An arginine on a loop of the YjcQ family protein from Lentibacillus is the most distinctive residue of this site: the starting antibody Fv meets it with salt bridges from both CDR-L1 and CDR-L2. The same target loop offers leucines, a threonine and a serine, and nearby helices add a mix of polar and aliphatic side chains.

Target sequence: MGFSRRKLRYSIIKEFDKGERPTHETFGVNQEDYVKFLRELQDDGYITGITFTKTSLLGRPRPTPLGEKYVDENSPLARSYRTAKELRDWIRL

Starting Fv: VH: EVQLVESGGGLVKPGGSLRLSCAASGFTLGDYNVNWVRQAPGKGLEWVGRIAAKLFGSPTDYAAPVKGRFTISRDDSKNTLYLQMNSLKSEDTAVYYCTTDVLSSVSFYHIHYWGQGTLVTVSS VL: QSVLTQPPSVSGAPGQRVTISCTGSSSNFADEYGVYWYQQLPGTAPKLIIYGDSKRPSGVPDRFSASKSGPSASLAITGLQAEDEADYYCQSYDESLDGAPVFGTGTKVTVL

Modelled complex:
């Protein structure tokens, strides 16, 4: 099962901006894909504050200005959702 | 309704072996770093070892006093953690807890769970 | 350090404030690890009461608070109640040991 990279990026940044700590289960994606995607988001400059060690993800993740701009530019794609299921359905391809 | 339940504790003579189990329910154990922590009678908490999440290839790490004698493993099909204890010494006498690491491999704020512990007594 | 230093005991009357120190090294208290506090009531497993230096899990009263500065952390209990009588442990990690968990020596809180 695939997921929209654009929608997942938006959702992760929004959650981090709210101070939330979502997991792979929050978005209905497998853990390996989620952690790989977090690394990509940080490497690409959308988020910051994650230290990846041999055994852990550490730190206090937060958006960068690029991440904030991305959210602003993609807000018309977002739809109101009231449940975790609605969020997961929205992200899926 | 997350639970961790340890079992397998008991009385064993010095030099003996014992295997502890920690059965998890309500979450997938292999998604988290999981520790064994022990507490000798009347003493404080002591970290024993850790198995990392499947994502990191499940490497294990051990405290110096137990390295070479204790082995941590996980059976994902049973959602169960094990501690194999060999060459036991009287100083290994403690209540043994399994607990998820506060720094989960995929959570920056933890879901943090402790079992109720299982007593291991090493005595002649 | 392989252990964090705490006072063996502190005491206070009901309604008073008590504090518990937790001392290690700067490598124990690196910002990305955080400091954690556990309450252990007699005969029970430890319970997490503070995470990430100063945050409380749901259900933990706001009379528990904590802070970190340099190689030191502190837990404060205000409005001390009889039910707060327990052992308290700080916990961090040791960066020099590849992030191994490190517990404090423990502090017994006595309510007079």

All structures here are predicted by computer, and every effect is calculated from the modelled interface rather than measured. Numbering runs sequentially along each chain and follows no antibody scheme. Binder residues are marked VH or VL, and unmarked residues belong to the target. Each mutant is made from, and compared with, the best design so far, called the reference.

At the start, VH D31 and VH L55 lie against the helical patch of H24, Q31, E32 and V35. VH N33, VH A52 and VH F56 meet the loop around T55, while VH F108 sits among R21, L38, I50, L57, L58 and P61. VL E32 and VL Y33 rest against L58, and VL D31 and VL D53 pair with the arginine, R60.

## Mutant 1: VH D31S, VH F56L, VL D31F

With VH D31S, VH F56L and VL D31F, predicted affinity decreases sharply. The mutant cannot be placed reliably on the target, so only the old contacts offer clues. VH D31 hydrogen-bonds to H24, the VH F56 ring covers K54, T55 and S56, and VL D31 forms a salt bridge that phenylalanine cannot make. Any of these may matter, and the starting design remains the reference.

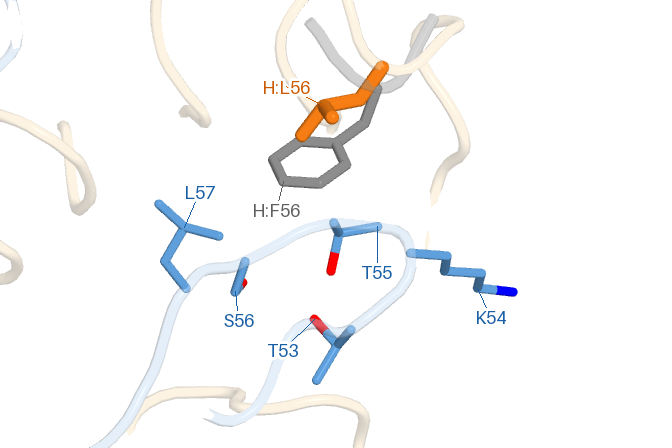
VH F56L beside target residues T53 to L57, with the old side chain in gray, the new one in orange and the target residues in blue. These views use one predicted model apiece and draw its polar contacts as dashes; the text goes by what most predictions agree on, which may be fewer bonds.

## Mutant 2: VH D31K, VH S107R, VL Y33K

The combination of VH D31K, VH S107R and VL Y33K is expected to reduce affinity and is dropped. In the reference, VH D31 contacts H24 and Q31, VH S107 grazes T23, and VL Y33 lies against L58. Long, positively charged side chains may be poorly suited to a site that already carries R21 and R60, but there is no dependable model of this complex to check that against.

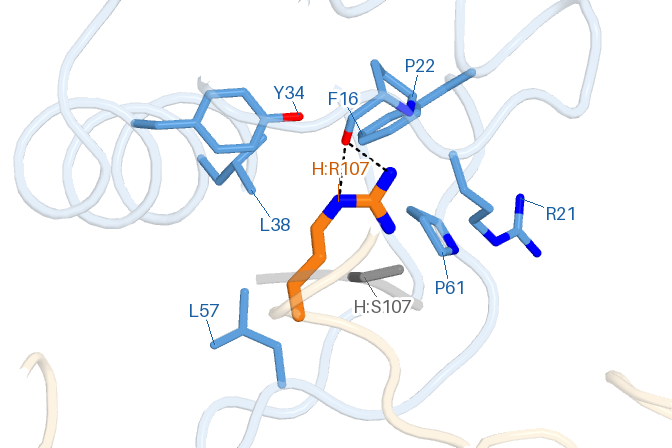
VH S107R with target residues including R21, Y34, L38 and L57.

## Mutant 3: VL G99F

VL G99F, in CDR-L3, leaves predicted affinity about the same. The glycine has no consistent contact, whereas the phenylalanine reaches L58, and a hydrogen bond appears between VH Y32 and E25. The contacts do not explain why these additions bring no net gain. The reference keeps its glycine.

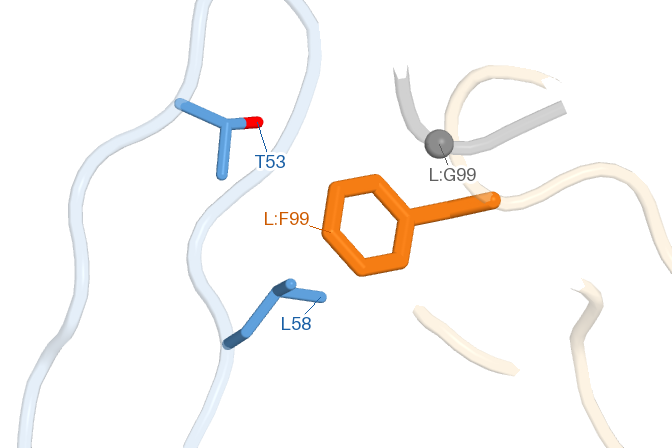
VL G99F next to target T53 and L58.

## Mutant 4: VH Y109N

The predicted effect of VH Y109N, in CDR-H3, is neutral. Tyrosine and asparagine both only brush R21, which suggests that the ring contributes little in this setting. The reference is unchanged.

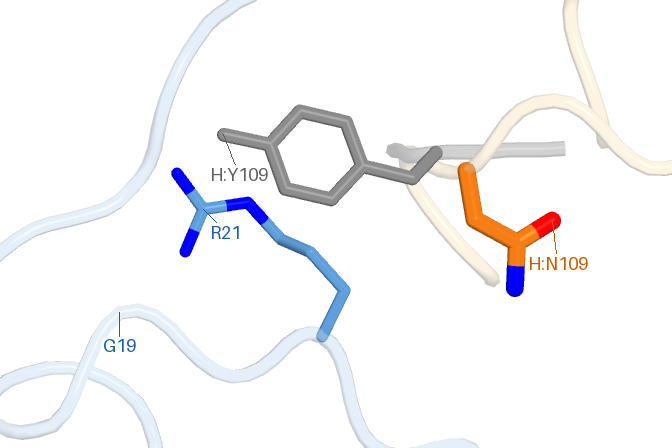
VH Y109N near target G19 and R21.

## Mutant 5: VH L55V

With VH L55V, in CDR-H2, the modelled interaction gets stronger. Leucine contacts E32 and V35 on the target helix, and valine keeps both while adding Q31. The shorter side chain probably lets the CDR settle closer to the helix while still offering a hydrophobic surface to V35. This mutant becomes the reference.

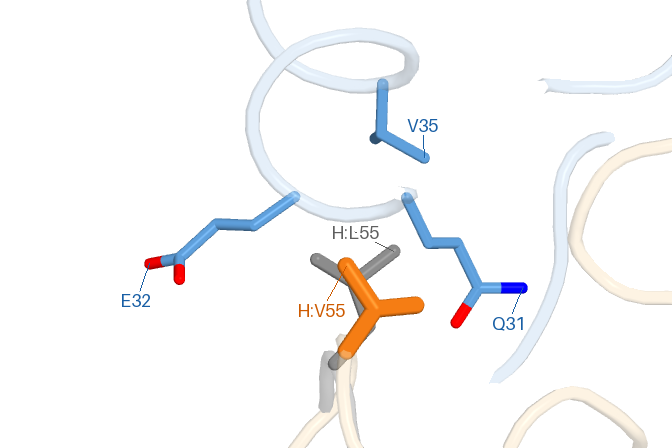
VH L55V against target Q31, E32 and V35.

## Mutant 6: VH F56Q, VH V106L, VL E32M

Together, VH F56Q, VH V106L and VL E32M are predicted to destabilize the complex severely, and no trustworthy binding geometry emerges. In the reference, VH F56 spans K54 to L57, VH V106 touches Q31, and VL E32 rests on L58 with a backbone hydrogen bond to G59. Trading a broad aromatic face for a flexible amide is a plausible cause, though the other swaps may share the cost. None is kept.

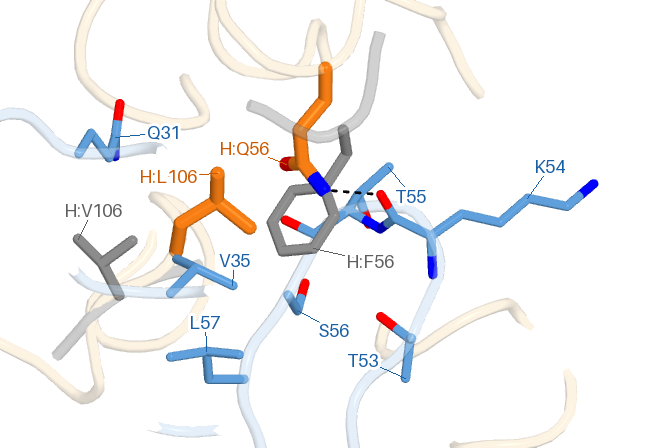
VH F56Q and VH V106L with target Q31, V35 and T53 to L57.

## Mutant 7: VL D98T

VL D98T makes no appreciable difference to predicted affinity. The aspartate hydrogen-bonds to T55, which the threonine hardly reaches. Elsewhere, the salt bridge from VL D31 to R60 disappears and VH S105 gains a backbone hydrogen bond with L57. The losses and the gain may offset each other, and the reference stands.

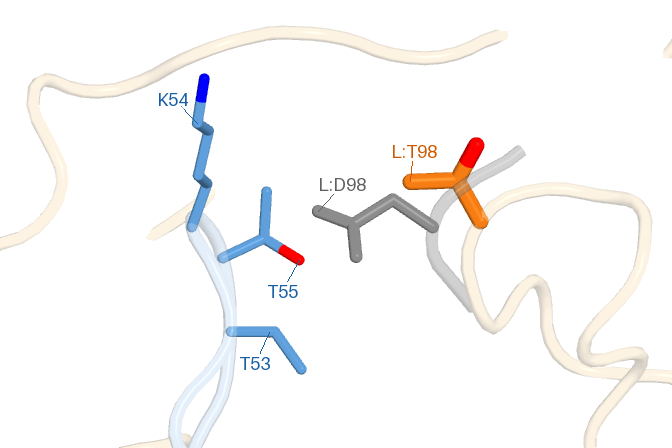
VL D98T beside target T53, K54 and T55.

## Mutant 8: VH S107F

After VH S107F, the modelled interaction is about as strong as before. Serine skims R21, P22 and T23, while phenylalanine nestles against T23, Y34, L38 and L57. However, VH L103 loses L58, and VL D31 loses its salt bridge to R60. There seems to be room for a ring here, but at the expense of contacts elsewhere. The swap is not adopted.

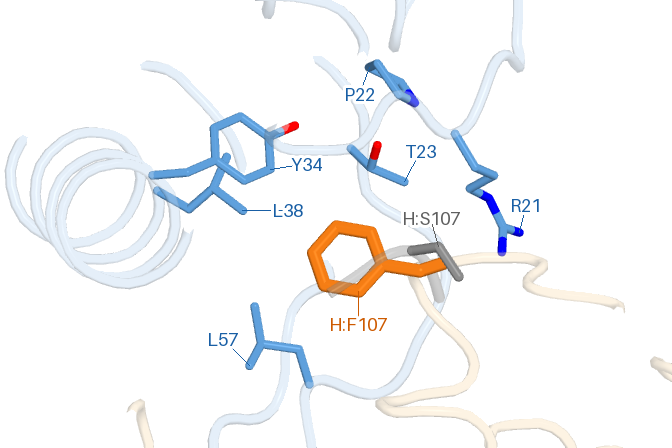
VH S107F among target T23, Y34, L38 and L57.

## Mutant 9: VH Y32F

VH Y32F, in CDR-H1, is expected to leave affinity essentially unchanged. Removing the hydroxyl ends a marginal contact with E25, and VH V106 picks up Y34. The position appears peripheral, and the reference retains tyrosine.

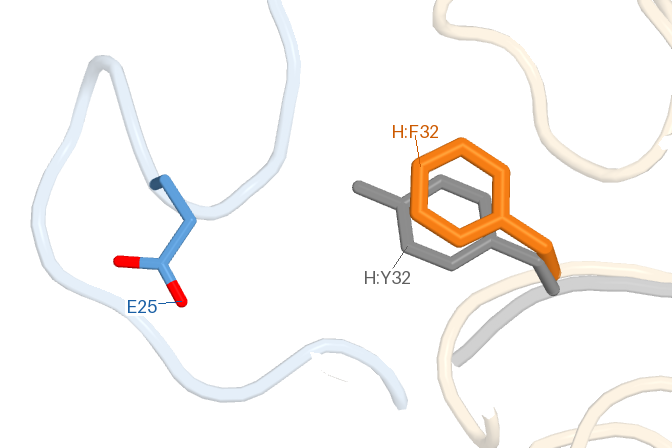
VH Y32F near target E25.

## Mutant 10: VH R50A, VH A52V, VH F56T

The predicted effect of VH R50A, VH A52V and VH F56T is strongly negative, and the mutant's position on the target is uncertain. All three original residues face T55: VH R50 lightly, VH A52 closely, and VH F56 as part of its cover over the loop. Valine may crowd a space that suits alanine, and threonine cannot match the area of a ring. Every mutant that replaces VH F56 has fared very badly, which points to that ring without isolating it. The reference stays.

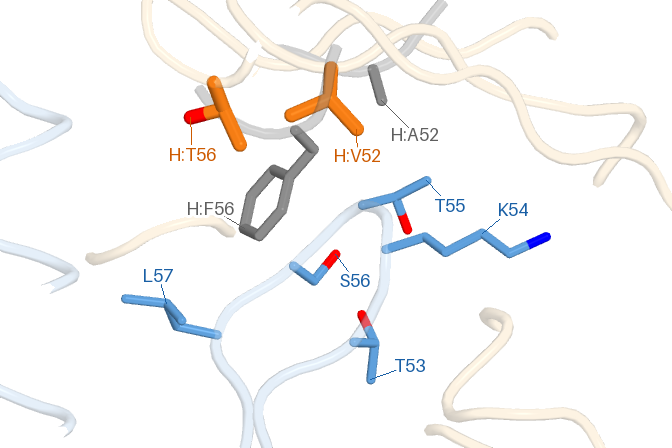
VH F56T and VH A52V along target T53 to L57.

## Mutant 11: VH V102P, VH S105G, VH Y109N

When CDR-H3 takes VH V102P, VH S105G and VH Y109N, predicted affinity increases. VH S105 only grazes L57, but the glycine makes a backbone-to-backbone hydrogen bond with it. Neither residue at VH 102 has a lasting target contact. VH Y109 leans on R21 in the current reference, whereas the asparagine just skirts R21 and T23.

Glycine's flexibility and proline's constraint may help CDR-H3 line up with the target backbone, although no swap can be credited alone. The gain comes even though VL D31 loses its hydrogen bond and salt bridge to R60, and VL E32 its hydrogen bond to G59. All three swaps enter the reference.

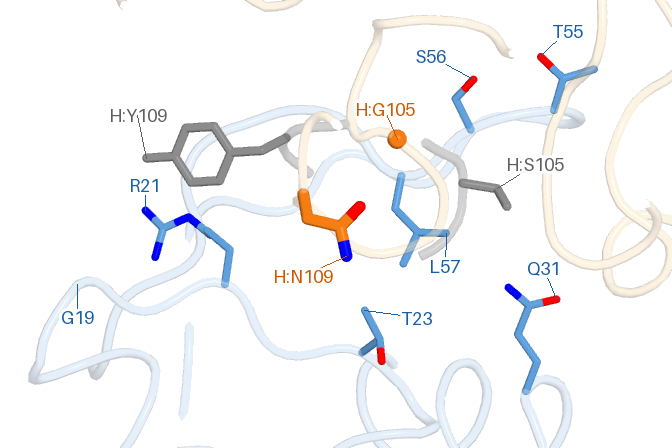
VH S105G and VH Y109N with target residues including R21, T23 and L57.

## Mutant 12: VH V55I

With VH V55I, the modelled interaction gets weaker. Isoleucine holds on to E32 and V35 but loses Q31. VH D31 also parts from H24, while VH N109 gains T23. Since isoleucine is beta-branched like valine, the preference seems to be for small size: one extra carbon may hold the binder off the helix. Valine stays.

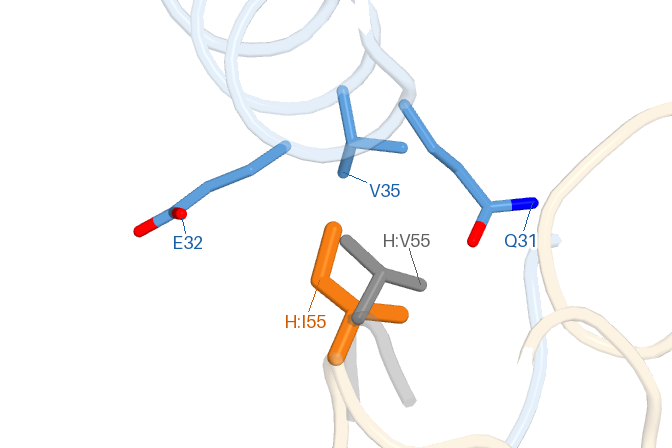
VH V55I facing target Q31, E32 and V35.

## Mutant 13: VH V55L, VH V106P, VL E32G

The set VH V55L, VH V106P and VL E32G is predicted to destabilize the complex and is discarded. Leucine keeps valine's partners this time, Q31 included, but VH D31 no longer lies against H24. Proline at VH 106 loosens the contact with Q31, and glycine at VL 32 nearly gives up L58. VH N109 again gains T23. Leucine has already proved less favorable than valine in the predictions, and the thinner packing at the other positions may add to the cost.

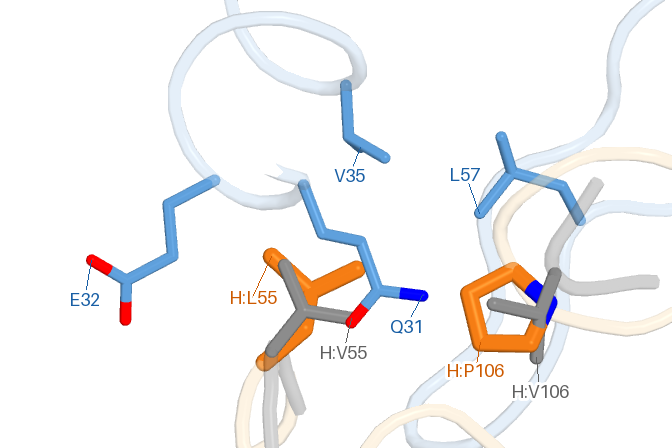
VH V55L and VH V106P with target Q31, E32, V35 and L57.

## Mutant 14: VH V55F, VH S104I, VL Y33F

Combining VH V55F, VH S104I and VL Y33F is expected to reduce affinity greatly. VH F55 touches E32 and V35 but not Q31, VH I104 reaches R21 where serine had no stable partner, and VL F33 keeps L58.

The binder also shifts on the target. VH F108 loses R21, I50 and L57, VH V106 moves onto I50 and P61, and VL D31 regains a backbone hydrogen bond to R60. Added bulk at VH 55 or VH 104 may drive this movement, and unseating VH F108 is a likely source of the penalty. The reference is retained.

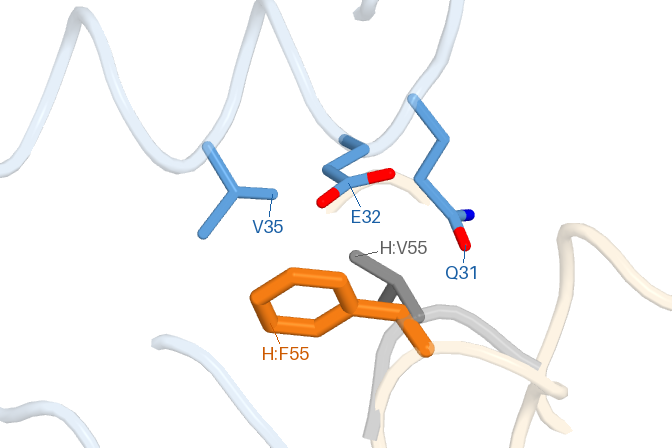
VH V55F beside target Q31, E32 and V35.

## Mutant 15: VH D31Y, VH H112D, VL G99F

The mutant carrying VH D31Y, VH H112D and VL G99F is predicted to stabilize the complex and becomes the reference. VH D31 hydrogen-bonds to H24 but puts a negative charge near E25. Tyrosine gives up that bond, lies across H24, E25 and Q31, and keeps the backbone hydrogen bond to Q31. VL F99 meets T53 and L58 where glycine had no steady partner, and VH 112 has no regular target contact before or after.

Elsewhere, VH N33 gains a hydrogen bond to S56, VH N109 settles against R21, and VL E32 recovers its backbone bond with G59, while VL E32 and VL Y33 release L58. Relief of the repulsion at E25 is a reasonable explanation, since VL G99F alone was neutral. That comparison used an earlier reference, however, so the credit belongs to the set.

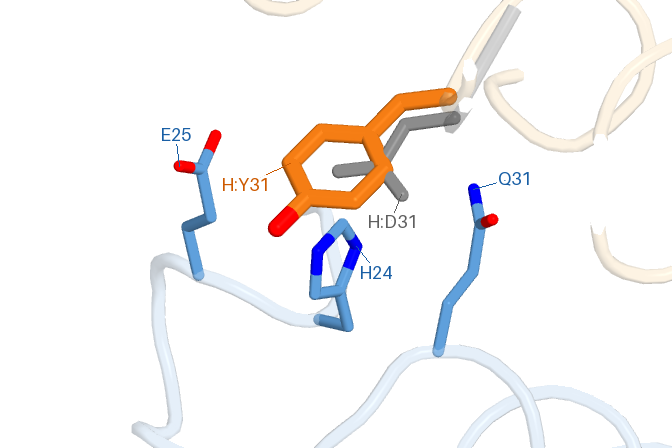
VH D31Y against target H24, E25 and Q31.

## The resulting design

Mutant 15 is the best design overall, carrying VH D31Y, VH L55V, VH V102P, VH S105G, VH Y109N, VH H112D and VL G99F. Its predicted affinity is far higher than that of the starting Fv, and its interface is modelled with moderate confidence.

Final Fv: VH: EVQLVESGGGLVKPGGSLRLSCAASGFTLGYYNVNWVRQAPGKGLEWVGRIAAKVFGSPTDYAAPVKGRFTISRDDSKNTLYLQMNSLKSEDTAVYYCTTDPLSGVSFNHIDYWGQGTLVTVSS VL: QSVLTQPPSVSGAPGQRVTISCTGSSSNFADEYGVYWYQQLPGTAPKLIIYGDSKRPSGVPDRFSASKSGPSASLAITGLQAEDEADYYCQSYDESLDFAPVFGTGTKVTVL

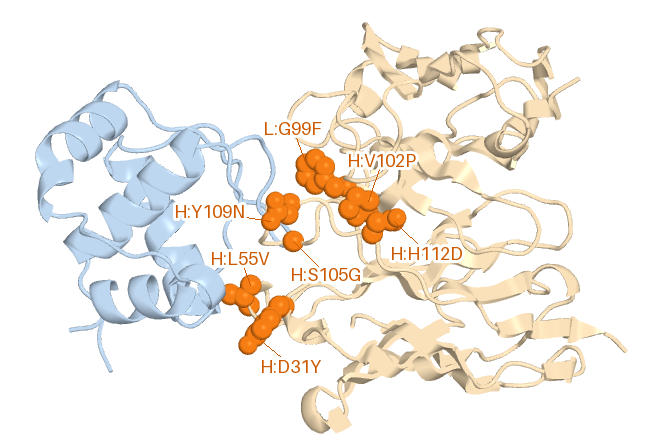
The whole final complex, with the target in pale blue, the binder in pale orange and the side chains that differ from the start as orange spheres.

## What the predictions favor

Along the target loop, the predictions favor aromatic cover backed by hydrogen bonds. VH F56 lies over K54 to L57, and VH F108 sits among R21, I50, L57 and P61, though neither is tested by a single swap. A small VH A52 and a polar VH N33 meet T55, while hydrophobic VH L103 and VL F99 cover L58. Glycine at VH 105, introduced together with VH P102 and VH N109, pairs with the L57 backbone. An acidic VL D53 holds R60, whereas the salt bridge from VL D31 appears dispensable.

On the helical patch, the clearest preference is for a compact valine at VH 55 over leucine or isoleucine. Valine at VH 106 also fits against Q31 and V35, and an uncharged aromatic at VH 31 appears to suit H24 and E25.

The predictions argue against larger side chains at VH 55, against combinations that remove VH F56 or displace VH F108, and against adding several positive charges at once. An acid next to E25 is probably best avoided too. Extra contact, as with phenylalanine at VH 107, need not raise predicted affinity when existing contacts are lost along the way.